# Fitting a minibinder to a glutamine amidotransferase

How does a helix grip a patch of tryptophans and prolines bordered by charges? Rings offer surfaces for close nonpolar contact, while charged neighbors need water or a suitable partner. That is the problem at this site on a type 1 glutamine amidotransferase from Actinomycetes.

The target sequence: MSEIEFSAVPRVTVLQHSSDVPVDRFRGLLGDLRVVRLFDGDPVPTLDECGDGLVVLGGQMNAYADDAAPWLPAVRSLLADAVAADLPTLAVCLGAQMLAVAGGGTVAVGAPPGREAGVLPVYWRAEALEDPVLAPLARAAGAETAEDLDGRGVATSFVQMHADAVIEPPEGAQWLAWSEMYPYQAFRWGSALGVQFHPEAGPTTAVRWALGYTEVETAAVHACAVEHDDELRRSGELLAGAFLDHVRAAVVARRQREEAAVVAAGPDEQEVDGAAELPESVEAPAA

The starting minibinder, 89 residues long: MLDDLRGIIEFLRSGDFLKGMSRRALKEFYESTRRKFILEMIKAPDETKGAPPEDQKELKREREGLYVEFLEIFKEFRKELDELADDDD

Predicted structure:
Amino acid sequence: MSEIEFSAVPRVTVLQHSSDVPVDRFRGLLGDLRVVRLFDGDPVPTLDECGDGLVVLGGQMNAYADDAAPWLPAVRSLLADAVAADLPTLAVCLGAQMLAVAGGGTVAVGAPPGREAGVLPVYWRAEALEDPVLAPLARAAGAETAEDLDGRGVATSFVQMHADAVIEPPEGAQWLAWSEMYPYQAFRWGSALGVQFHPEAGPTTAVRWALGYTEVETAAVHACAVEHDDELRRSGELLAGAFLDHVRAAVVARRQREEAAVVAAGPDEQEVDGAAELPESVEAPAA
Amino acid sequence: MLDDLRGIIEFLRSGDFLKGMSRRALKEFYESTRRKFILEMIKAPDETKGAPPEDQKELKREREGLYVEFLEIFKEFRKELDELADDDD
């Protein structure tokens, strides 16, 4: 192990679909962050360009709105590629819905129960205790064992603002959380975690979104968000920190696999690398 | 466990108990039933102890299919509510 490799800050790529759905409180929590502003014409990155982790934020379009947001097909393809390559991924709101579709699942646009809006409880399933990103949140809420999660025992409050919902997660996905209004609040599909709620959002963002919908009681959303802001901040920090730890663990695991492959190939085979000669003059960067 | 989900769906499809309910009563009934349906969904674990992996996948698919079916009933509920006169205001 090299201390240099462990001191490197993970690089996380964030895809932003809409100007009014920003990184918010996750700014400063996700390592060396690069924000790709899809609504501003930034190209969808390739898998190799995503660095060590991928975050896909929410947005104002639906998961199938390819005509209005022509980058969506490429984002769905990138999400599937990320899962296939074991790239740690956090997909939020629209991002989670796109993750579901990328994995063969289904989203209901304008789902019959209606808009879920405000600062609302999200209930953890027993499976969340095994999830590398969500287990710390379930435990901080008071869950120690699967029995603590039977029924409605343990919840964490988050900002919610959505009218579309995942109705079929990807095949093989683990179902991790639910709300009273919508069952698929969180699911894991391999290296990707989809969450319907907004762990990045604080009271200012919650109010700004609420103002956009006449059916939302904005004053009530504001009062509740201010009242619960310590929880919103703490929970967002826990989730972002756990995700970054997941990213770091994936980097270590990738390097261990690469080291094992080198050992299995043997030293003699390694001597036939492609870089046979050094440049004629090494104008080394200033030391 | 899935039998309880199917029972809720069969009860909703019967429909006779809905006759004569006010718009407010129907809304409260469907919201309560939605909560009950989700609570029954969470009782069905992703893994059944001792079950083969293929049986577990089939159980998950069936639960998902029942939720889709439940949402189709909710869609019809929304149409029914829109057709009733507001009894508030």
């Amino acid at each position: 192990m090299s201390e240099i490799e462990f001191s490197a800050v993970p690089r996380v790529t964030v895809l932003q679909h809409s100007s009014d759905v920003p990184v918010d409180r996750f700014r400063g929590l996700l390592g060396d962050l690069r924000v790709v502003r899809l609504f501003d014409g930034d190209p969808v990155p390739t898998l190799d360009e995503c660095g060590d982790g991928l975050v896909v934020l929410g947005g104002q379009m639906n998961a199938y709105a390819d005509d209005a947001a022509p980058w969506l097909p490429a984002v769905r393809s990138l999400l599937a590629d990320a899962v296939a390559a074991d790239l740690p991924t956090l997909a939020v709101c629209l991002g989670a819905q796109m993750l579901a579709v990328a994995g063969g699942g289904t989203v209901a646009v304008g789902a019959p129960p209606g808009r879920e809006a405000g600062v609302l409880p999200v209930y953890w399933r027993a499976e969340a205790l095994e999830d590398p990103v969500l287990a710390p949140l379930a435990r901080a809420a008071g869950a120690e064992t699967a029995e603590d999660l039977d029924g409605r025992g343990v919840a964490t409050s988050f900002v919610q603002m959505h009218a579309d919902a995942v109705i079929e997660p990807p095949e093989g996905a683990q179902w991790l959380a639910w709300s009273e209004m919508y069952p698929y609040q969180a699911f894991r599909w391999g290296s990707a975690l989809g969450v319907q709620f907004h762990p990045e959002a604080g009271p200012t963002t919650a109010v700004r979104w609420a103002l956009g919908y006449t059916e939302v009681e904005t004053a009530a959303v504001h009062a509740c968000a201010v009242e619960h802001d310590d929880e919103l901040r703490r929970s967002g920090e826990l989730l972002a920190g756990a995700f970054l730890d997941h990213v770091r663990a994936a980097v270590v695991a990738r390097r261990q696999r690469e080291e094992a492959a080198v050992v299995a190939a043997g030293p003699d085979e390694q001597e036939v690398d492609g870089a046979a000669e050094l440049p004629e003059s090494v104008e080394a960067p200033a030391a | 466990m899935l039998d309880d989900l199917r029972g809720i769906i069969e009860f909703l499809r019967s429909g006779d108990f809905l006759k004569g309910m006010s718009r407010r009563a129907l809304k409260e009934f469907y919201e309560s039933t939605r909560r009950k349906f989700i609570l029954e969904m969470i009782k069905a674990p992703d893994e059944t102890k001792g079950a083969p992996p293929e049986d577990q996948k089939e159980l998950k698919r069936e639960r998902e299919g029942l939720y889709v079916e439940f949402l189709e009933i909710f869609k019809e509920f929304r149409k029914e509510l829109d057709e009733l006169a507001d009894d508030d205001d």

All structures and binding outcomes here are computed, not measured. Mutations are in the binder, whose helices 2 and 3 face the target, and each mutant is compared with its parent, the best design so far.

## 1. p.Asp46Gln + p.Tyr67His

Asp46, on helix 2, forms a salt bridge with target Arg125. Tyr67, on helix 3, rests against target Ile167, Pro183 and Tyr184. Is this mutant predicted to bind better or worse than the parent?

Result: Far worse.

No reliable complex emerges. Losing the charge or shrinking the ring could each be responsible.

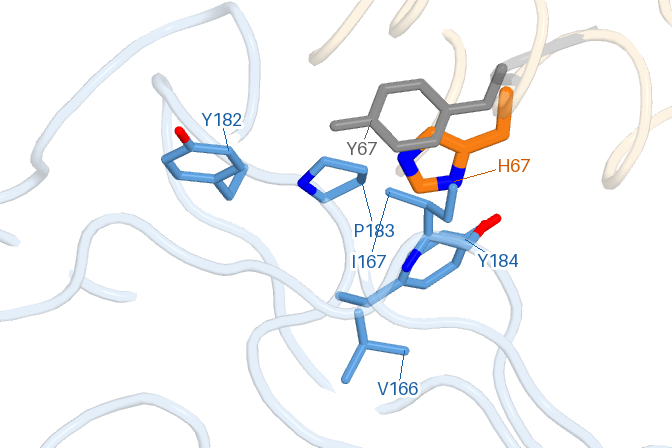
p.Tyr67His overlaid on the parent near target Ile167, Pro183 and Tyr184, with the old side chain gray, the new orange and target residues blue. Dashes in these pictures mark polar contacts in a single prediction; some don't hold up in repeat predictions, and the text doesn't count them.

## 2. p.Tyr30Phe + p.Ile42Val

Tyr30 has no stable contact, while Ile42 touches target Trp175 and Trp178. Is this mutant a stronger binder?

Result: Yes, it is predicted to be stronger, and becomes the parent.

Val42 keeps both tryptophans with one carbon fewer, and Phe30 stays uninvolved. Valine may fit more comfortably, but the contacts don't explain the gain.

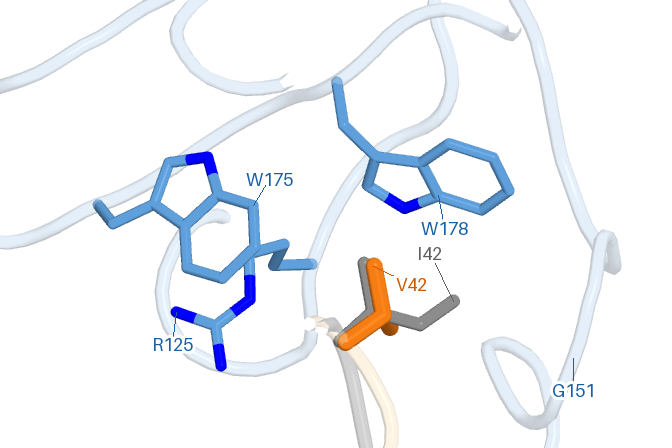
p.Ile42Val beside target Trp175 and Trp178.

## 3. p.Phe74Met + p.Glu76Ser

Phe74 covers target Pro112 and Pro113, and Glu76 has no regular partner. Could this change favor binding?

Result: It is predicted to be neutral, so the parent stays.

Met74 only grazes Pro112, and Ser76 finds no partner either. The ring's contacts seem dispensable here.

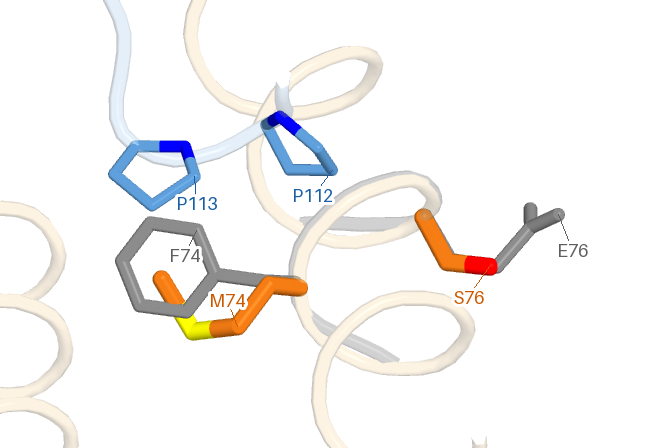
p.Phe74Met + p.Glu76Ser, with target Pro112 and Pro113.

## 4. p.Arg35Asn + p.Val42Phe

Arg35 leans on target Glu180, and Val42 meets the two tryptophans. Would this mutant bind better or worse?

Result: Far worse, in the prediction.

The binder docks differently. Asn35 makes no lasting contact, while Phe42 leaves Trp178 and lies against target Pro169, Ala173, Gln174 and Trp175. The ring may be too bulky for the original spot, though losing arginine could also matter.

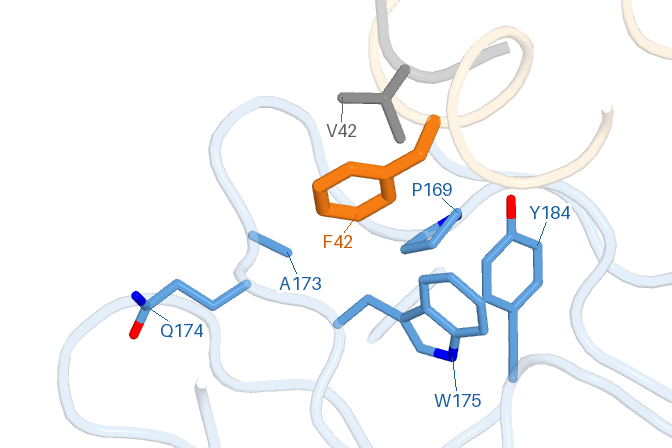
p.Val42Phe in superimposed designs, near target Pro169, Ala173, Gln174 and Trp175.

## 5. p.Met41Gln + p.Lys75Asn

Met41 lies against target Trp175 and Pro183, and Lys75 against Pro112. Does this mutant bind more strongly?

Result: No, its predicted binding is weaker.

Both replacements keep those partners, and binder Arg63 even loses a like-charge encounter with target Arg125. Polar amides probably suit these rings less well than methionine or lysine's hydrocarbon stem.

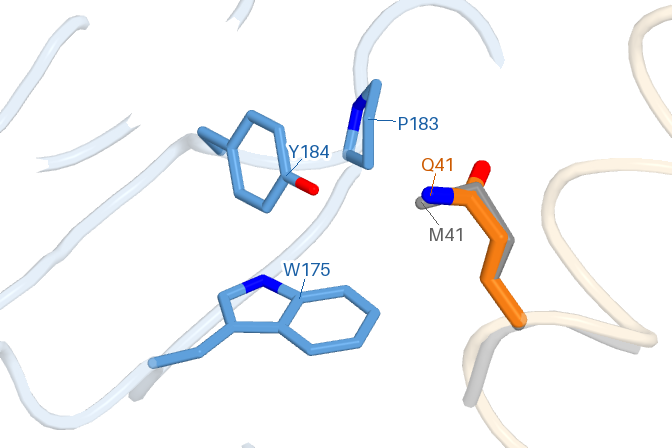
p.Met41Gln beside target Trp175 and Pro183.

## 6. p.Pro45Ile + p.Tyr67Leu

Pro45 just brushes target Arg125, while Tyr67 sits on Ile167, Pro183 and Tyr184. Is this a favorable change?

Result: No, it is predicted to be highly unfavorable.

The binder has no dependable placement. Leucine lacks tyrosine's flat face and hydroxyl, and isoleucine may crowd position 45.

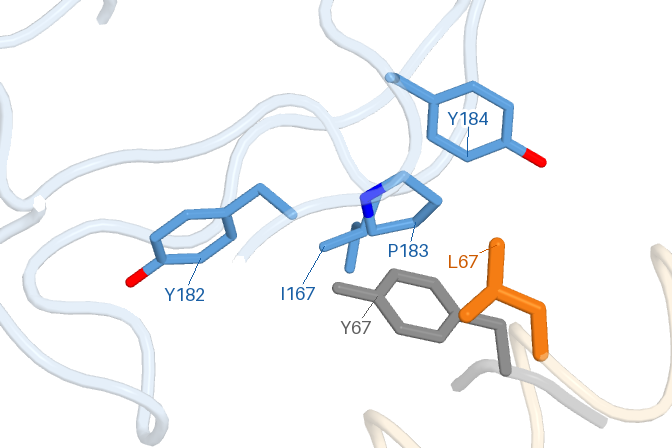
p.Tyr67Leu with target Ile167, Pro183 and Tyr184.

## 7. p.Arg34Lys + p.Tyr67Pro

Arg34 touches target Pro113 and Met181 and hydrogen-bonds to the Glu180 backbone. Tyr67 occupies its patch by Pro183. Better or worse than the parent?

Result: Predicted binding is far worse.

The docking is unresolved. Lysine keeps the charge but has fewer hydrogen-bond donors, and proline is likely to distort helix 3.

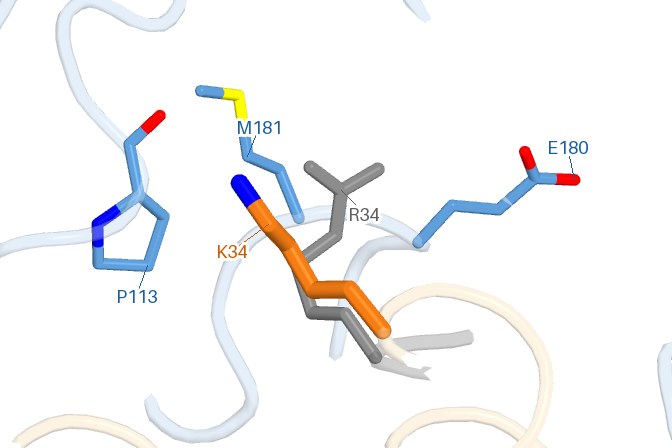
p.Arg34Lys overlaid on the parent, near target Pro113, Glu180 and Met181.

## 8. p.Arg34Leu + p.Tyr67Arg

Again the starting points are Arg34, bonded to the target's Glu180 backbone, and Tyr67, against Ile167, Pro183 and Tyr184. Is this a stronger binder?

Result: No, it is predicted to be much weaker.

The binder repositions, with Leu34 skimming target Ile167 and Arg67 holding nothing consistently. Leucine's side chain cannot make the hydrogen bond, and a charge probably suits tyrosine's largely nonpolar patch poorly.

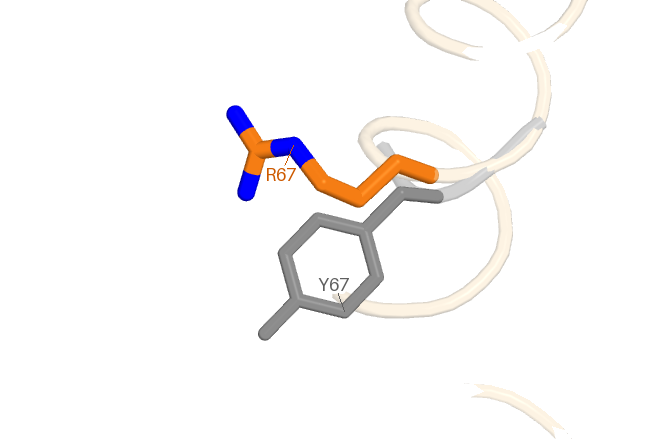
p.Tyr67Arg in superimposed designs.

## 9. p.Met41Val + p.Tyr67Phe

Met41 and Tyr67 share target Pro183, with Met41 also reaching Trp175. Might this pair help binding?

Result: No, the prediction is strongly unfavorable.

No convincing arrangement appears. Phenylalanine removes only a hydroxyl, so either that group matters or valine is too short to replace methionine, or both.

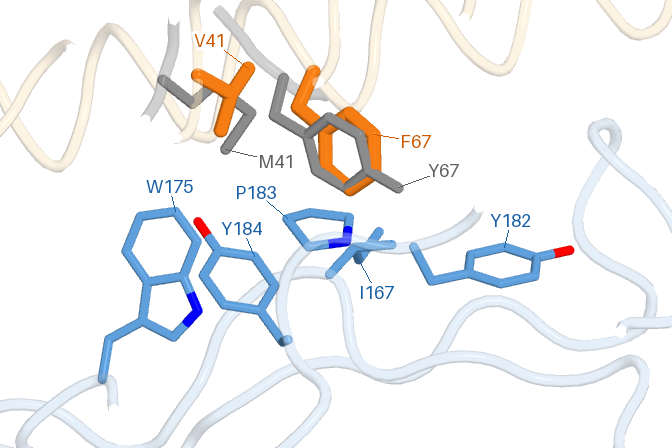
p.Met41Val + p.Tyr67Phe among target Ile167, Trp175, Pro183 and Tyr184.

## 10. p.Tyr67Leu + p.Arg78Lys

Tyr67 contacts its usual trio, while Arg78 lies on target Pro112 and hydrogen-bonds to its backbone. How would binding compare with the parent's?

Result: It is expected to be far worse.

Leu67 retains all three partners, but Lys78 loses the hydrogen bond and scarcely reaches Pro112. Binder Val68 also lets go of target Glu168. Every Tyr67 replacement has fared badly, which suggests tyrosine matters, although none was tested alone.

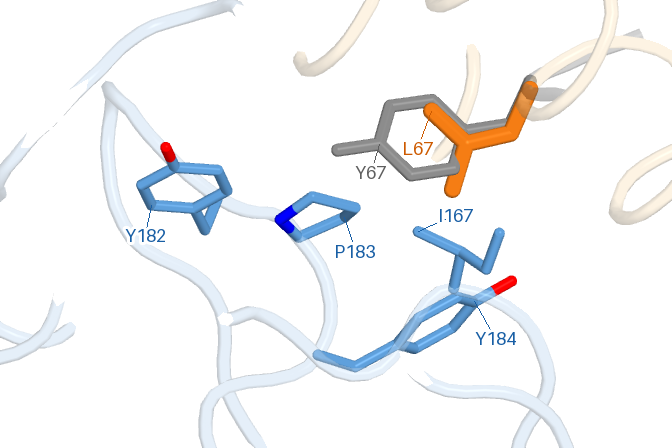
p.Tyr67Leu beside target Ile167, Tyr182, Pro183 and Tyr184.

## 11. p.Ile38Met + p.Lys75Ile

Ile38 nestles among target Trp178, Met181, Tyr182 and Pro183, and Lys75 touches Pro112. Does binding get stronger?

Result: No, modelled binding is weaker.

Ile75 keeps Pro112, but Met38 holds only Tyr182 and Pro183. Binder Arg34 loses target Met181, and binder Leu71 loses Pro113. A longer, unbranched side chain at 38 may unsettle the surrounding fit.

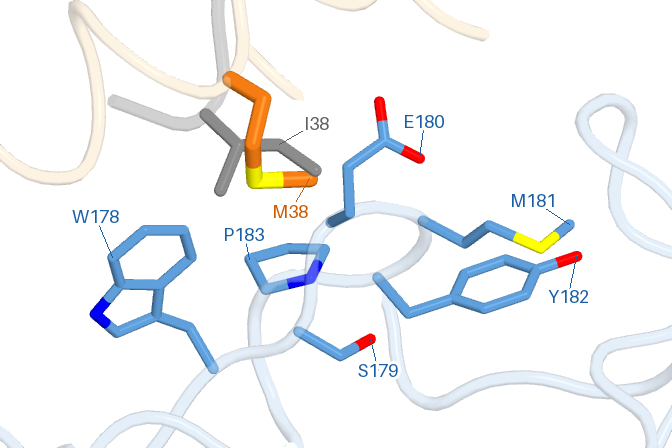
p.Ile38Met near target Trp178, Met181, Tyr182 and Pro183.

## 12. p.Arg34Val + p.Ile38Tyr

Arg34 and Ile38, a helical turn apart, both touch target Met181 and the residues around it. Is replacing them favorable?

Result: No, it is computed to be very unfavorable.

The complex cannot be placed with any certainty. Valine gives up arginine's reach and hydrogen bond, while tyrosine may overfill the space at 38.

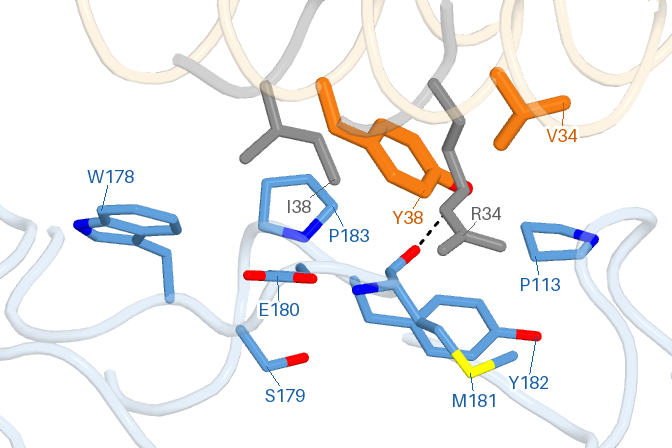
p.Arg34Val + p.Ile38Tyr, with target Pro113 and the stretch from Trp178 to Pro183.

## 13. p.Arg34Glu + p.Leu39Ile

Arg34 bonds to the backbone of target Glu180, and Leu39 rests on Trp178. Would this mutant bind better or worse?

Result: Far worse, by prediction.

No trustworthy binding mode is found. Glutamate puts a negative charge near Glu180 and cannot donate the hydrogen bond, making it a likelier cause than the conservative change at 39.

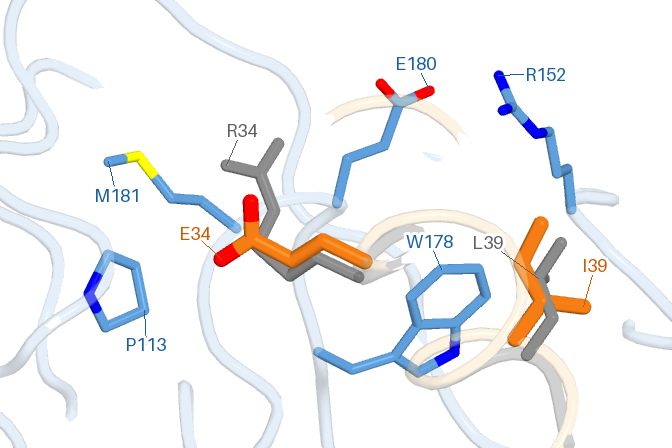
p.Arg34Glu + p.Leu39Ile overlaid on the parent, near target Trp178, Glu180 and Met181.

## 14. p.Ile38Val + p.Pro45Ala

Ile38 contacts target Trp178, Met181, Tyr182 and Pro183, while Pro45 lightly touches Arg125. Is this mutant a stronger binder?

Result: Yes, predicted binding is stronger, and it becomes the parent.

Val38 keeps Trp178 and Pro183, and Ala45 now meets target Trp175. Binder Asp46 regains its salt bridge with Arg125, and Lys49 forms one with target Glu127, though it also nears the positive Arg125. Binder Arg63 leaves Arg125 and Trp175. A smaller side chain and the removal of proline may let helix 2 settle better, but neither mutation can take sole credit.

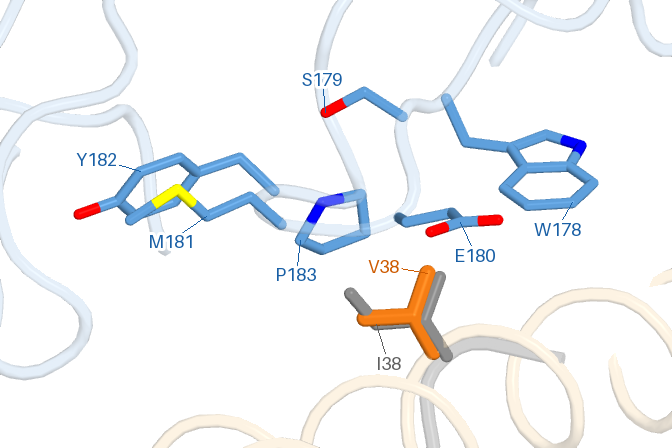
p.Ile38Val near target Trp178 and Pro183.

## 15. p.Leu39Ile + p.Val68Lys

Leu39 touches target Trp178, and Val68 touches Glu168. Is this change good for binding?

Result: It is predicted to be neither helpful nor harmful, so the parent stays.

Ile39 keeps Trp178. Lys68 contacts target Ile167 and forms a salt bridge with Glu168, while binder Asp46 approaches the like-charged target Asp150. The bridge may only repay the cost of shedding water. Isoleucine's apparent harmlessness here also points toward Glu34 as the problem in mutant 13.

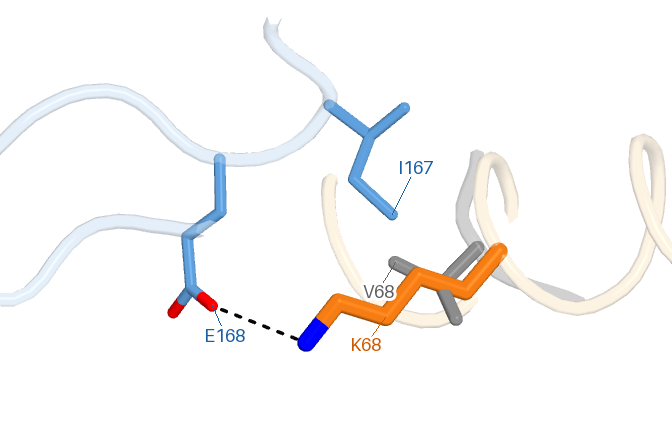
p.Val68Lys beside target Ile167 and Glu168.

## What this target wants

The best design is mutant 14, which carries p.Tyr30Phe + p.Ile38Val + p.Ile42Val + p.Pro45Ala. It has a confidently modelled interface and is predicted to bind better than the start.

Its sequence: MLDDLRGIIEFLRSGDFLKGMSRRALKEFFESTRRKFVLEMVKAADETKGAPPEDQKELKREREGLYVEFLEIFKEFRKELDELADDDD

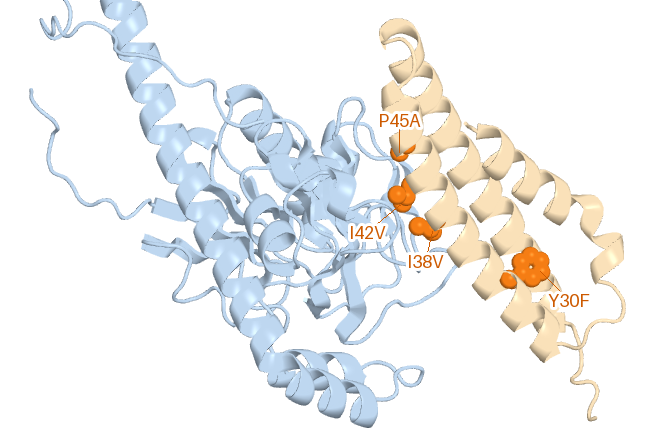
The final complex, with the target pale blue, the binder pale orange and side chains that differ from the start as orange spheres.

On helix 2, the predictions favor compact nonpolar residues facing target Trp175, Trp178 and Pro183: valine at 38 and 42 and alanine at 45, alongside Met41 and leucine or isoleucine at 39. They favor keeping Arg34 by the target's Pro113 and Met181. On helix 3, they favor Tyr67 against Ile167, Pro183 and Tyr184, with Leu71, Lys75 and Arg78 at the proline loop.

Around this core, binder Asp46 pairs with target Arg125, Lys49 with Glu127, and Lys57 and Arg61 with Glu171. Positions 68, 74 and 76 appear more forgiving.

Since mutations always came in pairs, the warnings are inferences. The predictions argue against aromatic bulk at 38 or 42, a polar or short residue at 41, and any tested replacement of Arg34 or Tyr67.